# Mutating a nanobody against a Peptacetobacter hiranonis helix-turn-helix protein

Target, a DNA-binding protein or possibly one domain of it: MEVQILKNEKLKRLRLRNGFTQESLANKANMKPSTYVKKENGITKFTVEEAFIISQILGCRIEDIFLNTKQPNGYKKEGN

Starting nanobody: QVQLVESGGGLVQAGGSLRLSCAASGRGFSDYSFGWFRQAPGKERDIVAAIMWIGGRTYYADSVKGRFTISRDNAKNTVYLQMNSLKPEDTAVYYCNAVNVGGPNSPVSDSWGQGTQVTVSS

Computed backbone of the complex, before any changes:
């Protein structure tokens, strides 16, 4: 099955607005930078725990951490 | 650090109500954001509701919107989850999680409770 990978542009804007690089946000959230980069780029999905933590750091909605489009594979959006 | 103890779970008929409590001990309750998570047997843990330390904004999973309400009482260092119109699919162990963002140069810290069982019979 082919997975359509969609970058999370809203999360990227929120991160930049809050003054974080991908590395510095990853470190703040206790994540490896390479893991964070893959998840922001939609290659892998944030866990609900990670989404909660990142939303607290950025002062944004948890939904903003999840991709806002359909996900043909992996995480379901029921936990927005 | 904060220590969390959940309570208020139990057996209830579908359509019924329960109120879960998450009692926090330790310093800085008002600096924490709190989340209620749940895990049914054989499933991944999922987020149910959260209450933010900034501005008191709340979050609800679509499956519980309009039925569940999260609240906090800073005087009692306690977070609540009011669960109304319960359904069998709400059956799970419910966990409280507390997150302290901390200062700009510190990693986030978080703490978990041990969980409380909620069972909704049809």
């Amino acid at each position: 099955m082919e997975v359509q990978i969609l970058k999370n542009e809203k999360l990227k804007r929120l991160r930049l607005r809050n003054g974080f690089t991908q590395e510095s946000l990853a470190n703040k959230a206790n994540m490896k930078p390479s893991t964070y980069v893959k998840k922001e780029n939609g290659i892998t999905k944030f866990t609900v725990e990670e989404a909660f933590i990142i939303s607290q750091i950025l002062g944004c909605r948890i939904e903003d951490i999840f991709l806002n489009t359909k996900q043909p594979n992996g995480y379901k959006k029921e936990g927005n | 650090q904060v220590q969390l103890v959940e309570s208020g779970g139990g057996l209830v008929q579908a359509g019924g109500s329960l109120r879960l409590s998450c009692a926090a001990s330790g310093r800085g309750f008002s600096d924490y954001s709190f989340g209620w998570f749940r895990q049914a047997p054989g499933k991944e843990r999922d987020i149910v509701a959260a209450i933010m330390w900034i501005g008191g904004r709340t979050y609800y999973a679509d499956s519980v919107k309009g039925r569940f309400t999260i609240s906090r009482d800073n005087a009692k260092n306690t977070v609540y989850l009011q669960m109304n119109s319960l359904k069998p699919e709400d059956t799970a162990v419910y966990y409280c999680n507390a997150v302290n963002v901390g200062g700009p140069n510190s990693p986030v810290s978080d703490s978990w409770g041990q969980g409380t069982q909620v069972t909704v019979s049809s």

The site is mostly helical. Target V48, E49 and F52 meet the nanobody's framework, CDR1 reaches target F52 and Q56, and CDR2 extends to target I62 and E63. CDR3 lies across target K28, I53 and I57.

All structures and outcomes here are computer predictions, not experimental measurements. Numbering is sequential along each chain rather than following an antibody scheme. Mutations are always in the nanobody, and each design is compared with the baseline, the best design so far.

## 1. V108D

V108 in CDR3 rests against target K28, I53 and I57, and hydrogen-bonds through backbone to target K28 and N30. With aspartate, the design ranks far worse and gets no reliable binding pose. Placing a charge against two isoleucines is probably costly, even with a lysine nearby.

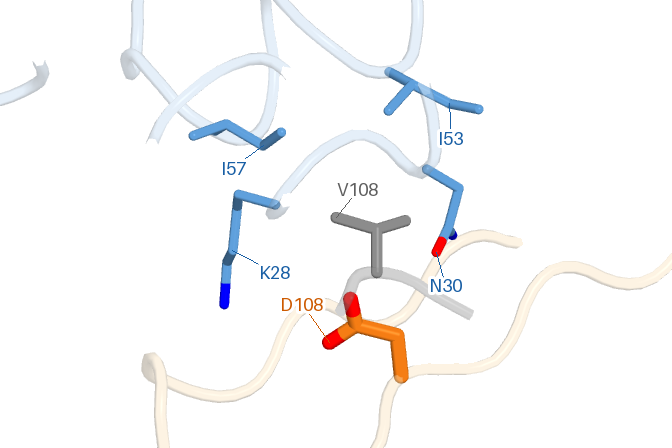
V108D laid onto the baseline pose near target K28, N30, I53 and I57, with the old side chain gray, the new one orange and target residues blue. The close-ups each come from a single predicted structure, whose polar contacts are dashed; the text goes by what most predictions agree on, which may be fewer bonds.

## 2. F34K

F34 in CDR1 only grazes target F52. The prediction hardly moves, so phenylalanine stays. Lysine makes the same marginal contact, suggesting that this side chain contributes little to the interface.

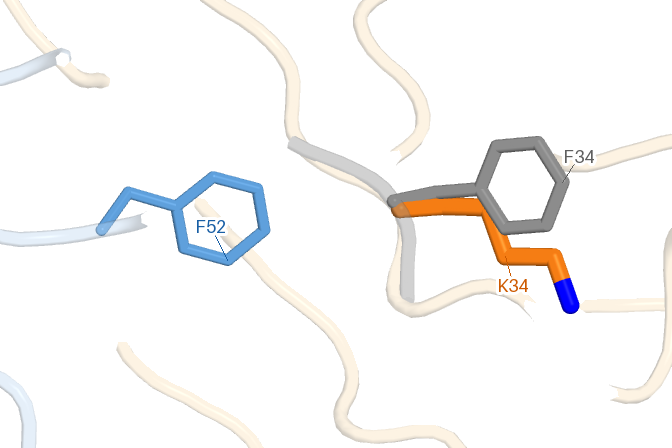
F34K near target F52, with the old binder laid onto the new pose.

## 3. P104R

P104 in CDR3 brushes target K28. Arginine comes out ahead in the prediction and joins the baseline. It hydrogen-bonds to the backbone of target N18 and G19 and leans on target F20. A long, positive side chain plausibly suits the carbonyls at this helix end, which proline can neither reach nor donate a hydrogen bond to.

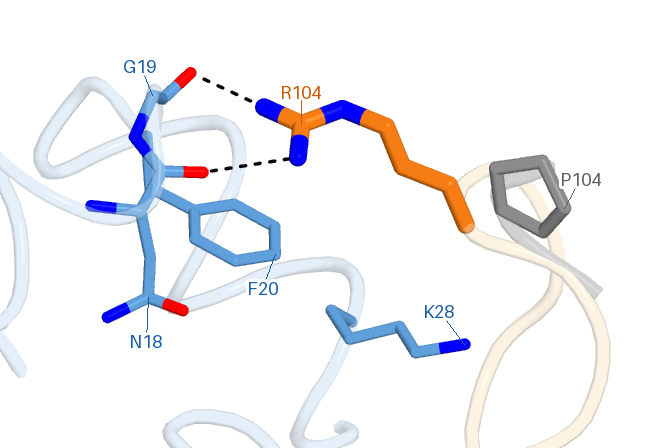
P104R with target N18, G19, F20 and K28.

## 4. G35R

G35 in CDR1 has only a faint contact with target F52. Arginine is expected to hurt badly, and no dependable pose emerges. The lack of a side chain may be what leaves room for the target's ring.

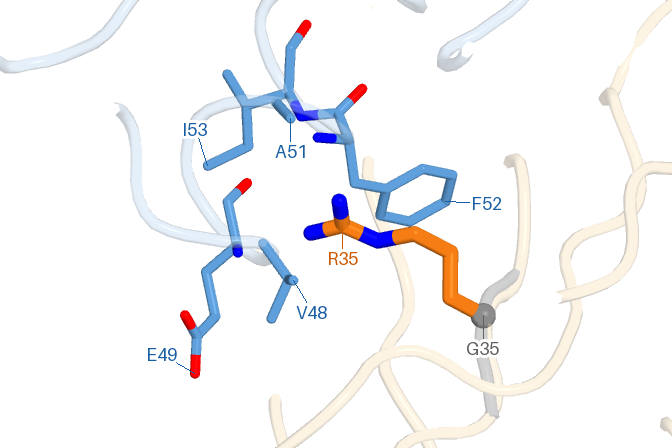
G35R laid onto the baseline pose near target V48, E49, A51, F52 and I53.

## 5. G35L

The same glycine, at the edge of target F52, now becomes leucine. This design also falls far behind in the prediction, with its placement uncertain. Since charged and hydrophobic replacements both do poorly, bulk is the likelier problem.

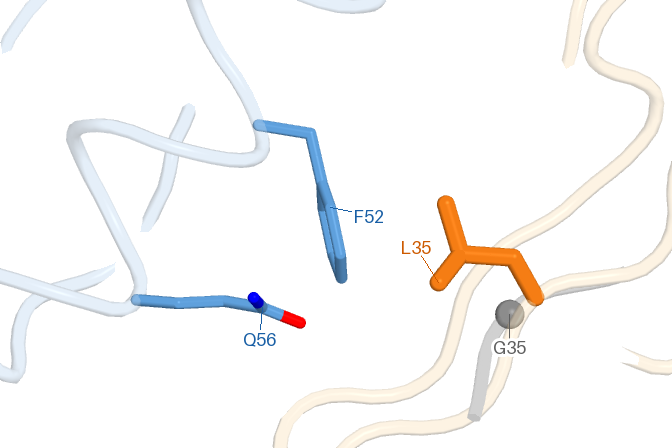
G35L with target F52 and Q56.

## 6. Y59K

Y59 in CDR2 lies against target I62 and E63. Lysine is predicted to weaken binding sharply, leaving no trustworthy pose. It could in principle pair with the glutamate, but the tyrosine's broad ring apparently offers more.

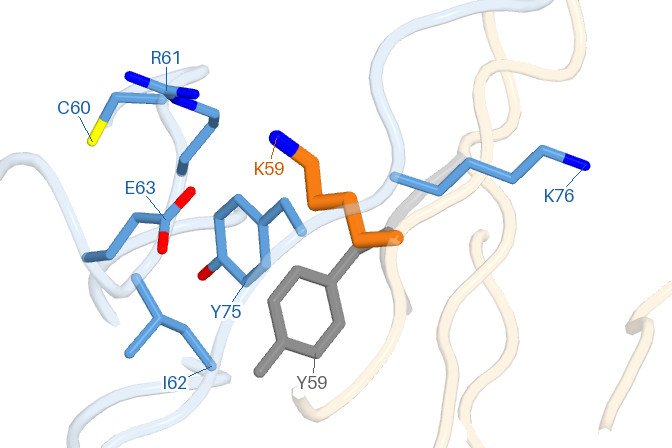
Y59K with target C60, R61, I62, E63, Y75 and K76.

## 7. G103P

G103 in CDR3 hydrogen-bonds through its backbone to target K28. With proline, the modelled interaction gets stronger, and the mutation is kept. The hydrogen bond persists and nothing is added, so contacts don't explain the gain. Proline may stiffen the loop in a useful shape.

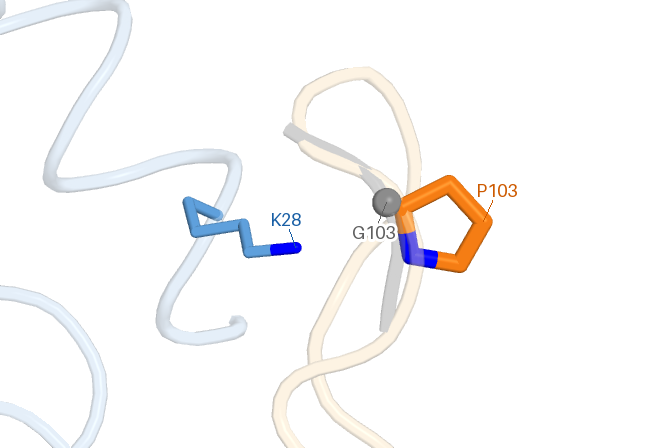
G103P beside target K28.

## 8. V108F

V108, still nestled against target K28, I53 and I57, is swapped for an aromatic residue. The design ranks worse, and valine stays. Phenylalanine keeps the backbone bonds and the contact with target I53, but trades packing against target K28 and I57 for A29 and N30. Nanobody V99 also picks up target I53. Taken with V108D, this suggests a spot that prefers a compact hydrophobic group.

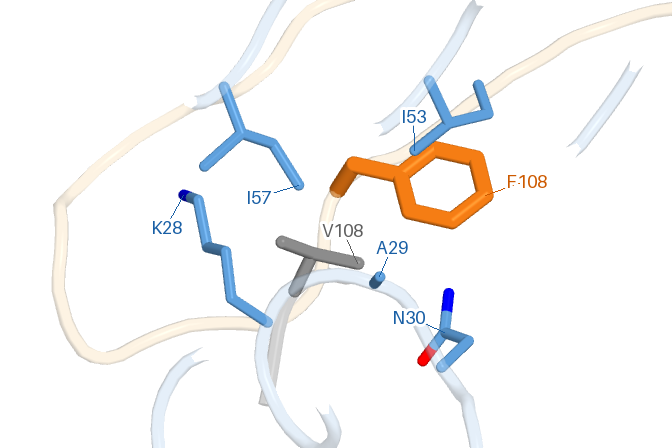
V108F among target K28, A29, N30, I53 and I57.

## 9. A50F

A50 in CDR2 sits against target F52. Phenylalanine here comes out far behind in the prediction. It still touches that residue, so no lost contact accounts for the drop. A second ring probably crowds a space that suits a methyl group.

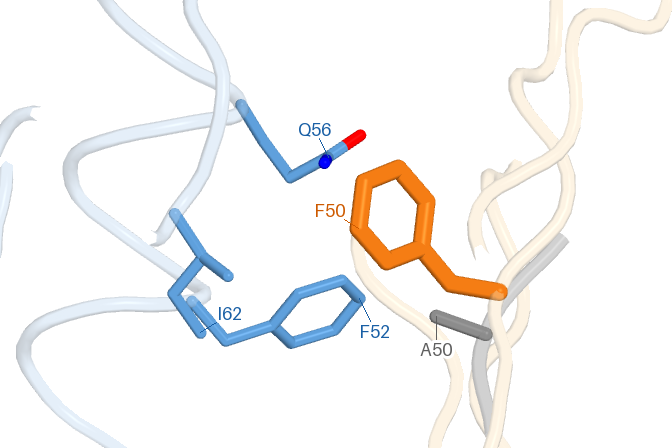
A50F with target F52, Q56 and I62.

## 10. V99N

V99 in CDR3 contacts target F52 and Q56. The modelled interaction gets much weaker with asparagine, and the nanobody has no well-defined position. The two residues are similar in size, so the likely cost is a polar amide against the target's aromatic ring.

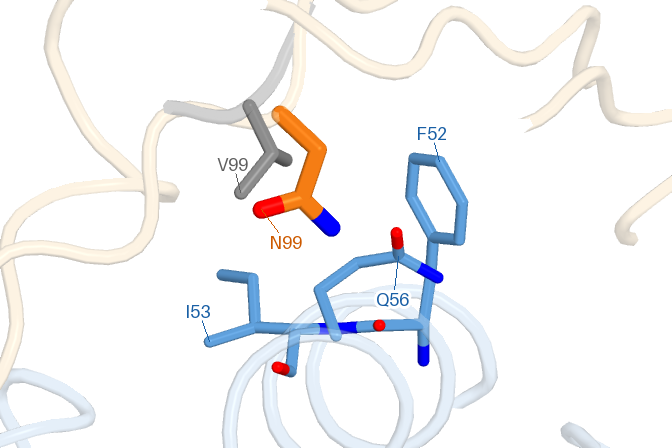
V99N laid onto the baseline pose near target F52, I53 and Q56.

## 11. M52N

Nanobody M52, in CDR2, skims target Q56. Asparagine ranks better and is carried forward. Its own contact remains marginal, while nanobody V99 gains target I53 and loses Q56. A subtle repacking may be responsible, though the contacts give no clear cause.

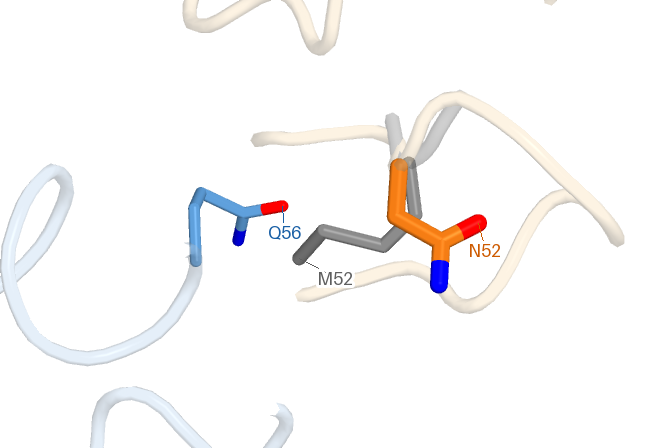
M52N near target Q56.

## 12. S33I

S33 in CDR1 touches target F52 and Q56 and hydrogen-bonds to the latter. Isoleucine is expected to hurt a great deal. It touches both residues but loses the hydrogen bond. Elsewhere, nanobody I47 loses target V48, and nanobody V99 loses target I53. Removing the hydroxyl and adding bulk probably both disturb the fit.

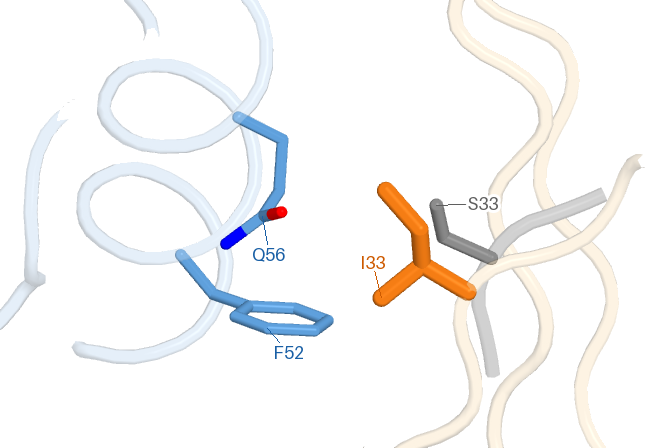
S33I with target F52 and Q56.

## 13. S106T

S106 in CDR3 makes a backbone hydrogen bond to target K28. Threonine ranks about level, so serine remains. The bond survives, as one would expect if it depends little on the side chain.

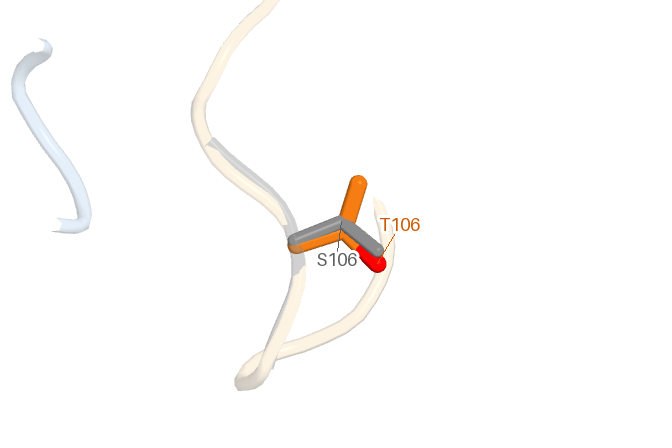
S106T, with no target residue close enough to be drawn.

## 14. D110S

D110 in CDR3 is in slight contact with target I53. Serine is predicted to strengthen binding and enters the baseline. The contact stays just as slight and offers no explanation. Removing a charge near a hydrophobic patch is one possible benefit.

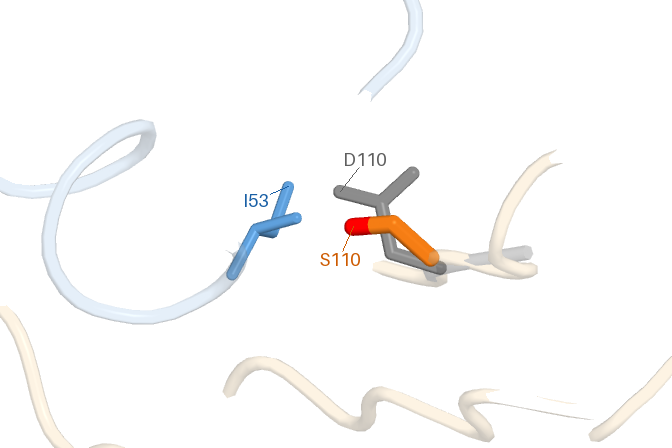
D110S near target I53.

## 15. N100R

N100 in CDR3 has no consistent contact with the target. Arginine leaves the prediction essentially unchanged and is not adopted. It finds no steady partner either, so extra positive charge alone seems to do little here.

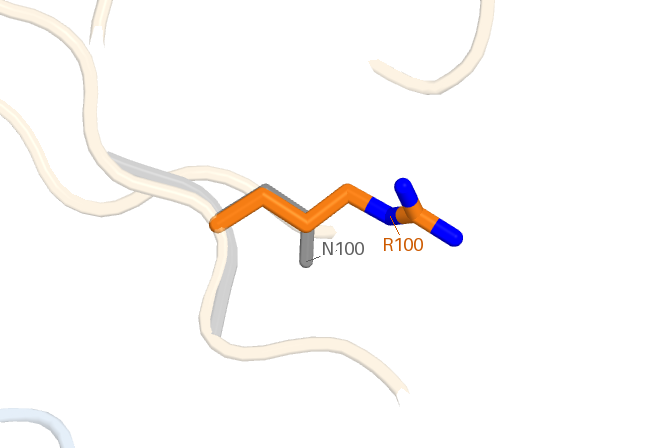
N100R, with no target residue near enough to show.

## 16. R104K

R104 hydrogen-bonds to the backbone of target N18 and G19 and rests on target F20. Lysine ranks about the same, and arginine is retained. Lysine reproduces these contacts, suggesting that reach and a positive hydrogen-bond donor matter more than the exact end group.

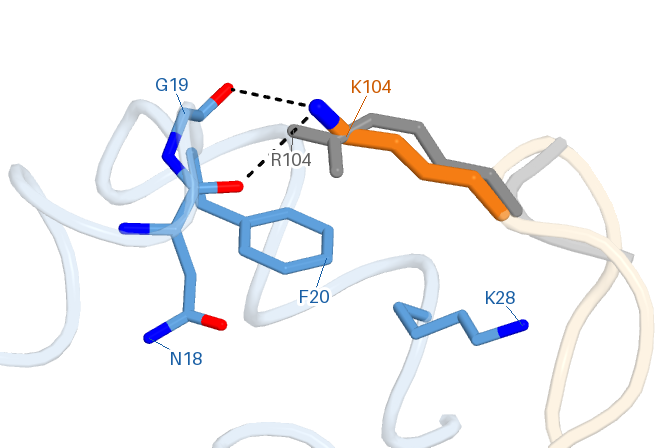
R104K with target N18, G19, F20 and K28.

## The final design

The best design is M52N/G103P/P104R/D110S: QVQLVESGGGLVQAGGSLRLSCAASGRGFSDYSFGWFRQAPGKERDIVAAINWIGGRTYYADSVKGRFTISRDNAKNTVYLQMNSLKPEDTAVYYCNAVNVGPRNSPVSSSWGQGTQVTVSS

It ranks far better than the start, and its interface is predicted with confidence. It also shows hydrogen bonds from nanobody R57 to the backbone of target G59 and C60, and from the backbone of nanobody G102 to target K28. Neither can be credited to a particular mutation.

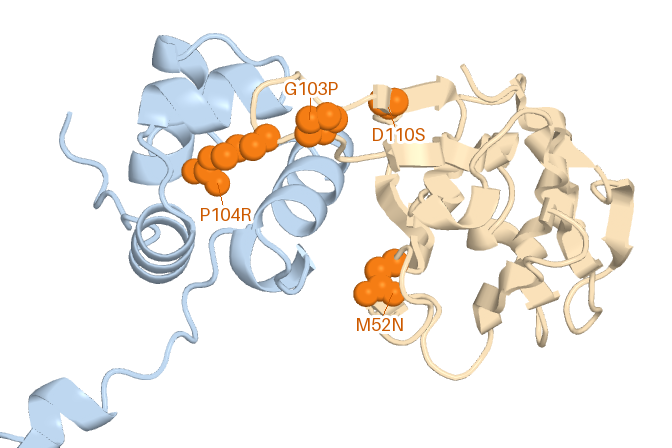
The final complex, with the target pale blue, the nanobody pale orange and the side chains that differ from the start as orange spheres.

## What this target wants

The predictions favor a close fit around target F52. On the nanobody, that means glycine at 35, alanine at 50, a hydrophobic valine at 99, and a small serine at 33 that hydrogen-bonds to target Q56. Framework F37, I47 and W112 complete this face, though none was varied.

They also favor a compact hydrophobic residue at nanobody position 108 against target I53 and I57, and tyrosine at 59 against target I62 and E63. CDR3 holds target K28 through backbone hydrogen bonds and does better with proline at 103. Arginine or lysine at 104 extends the interface to target N18, G19 and F20. Asparagine at 52 and serine at 110 are preferred for less clear reasons.

The changes to avoid, by these predictions, are added bulk at nanobody positions 33, 35, 50 and 108, and polar or charged replacements for the packing side chains at 59, 99 and 108.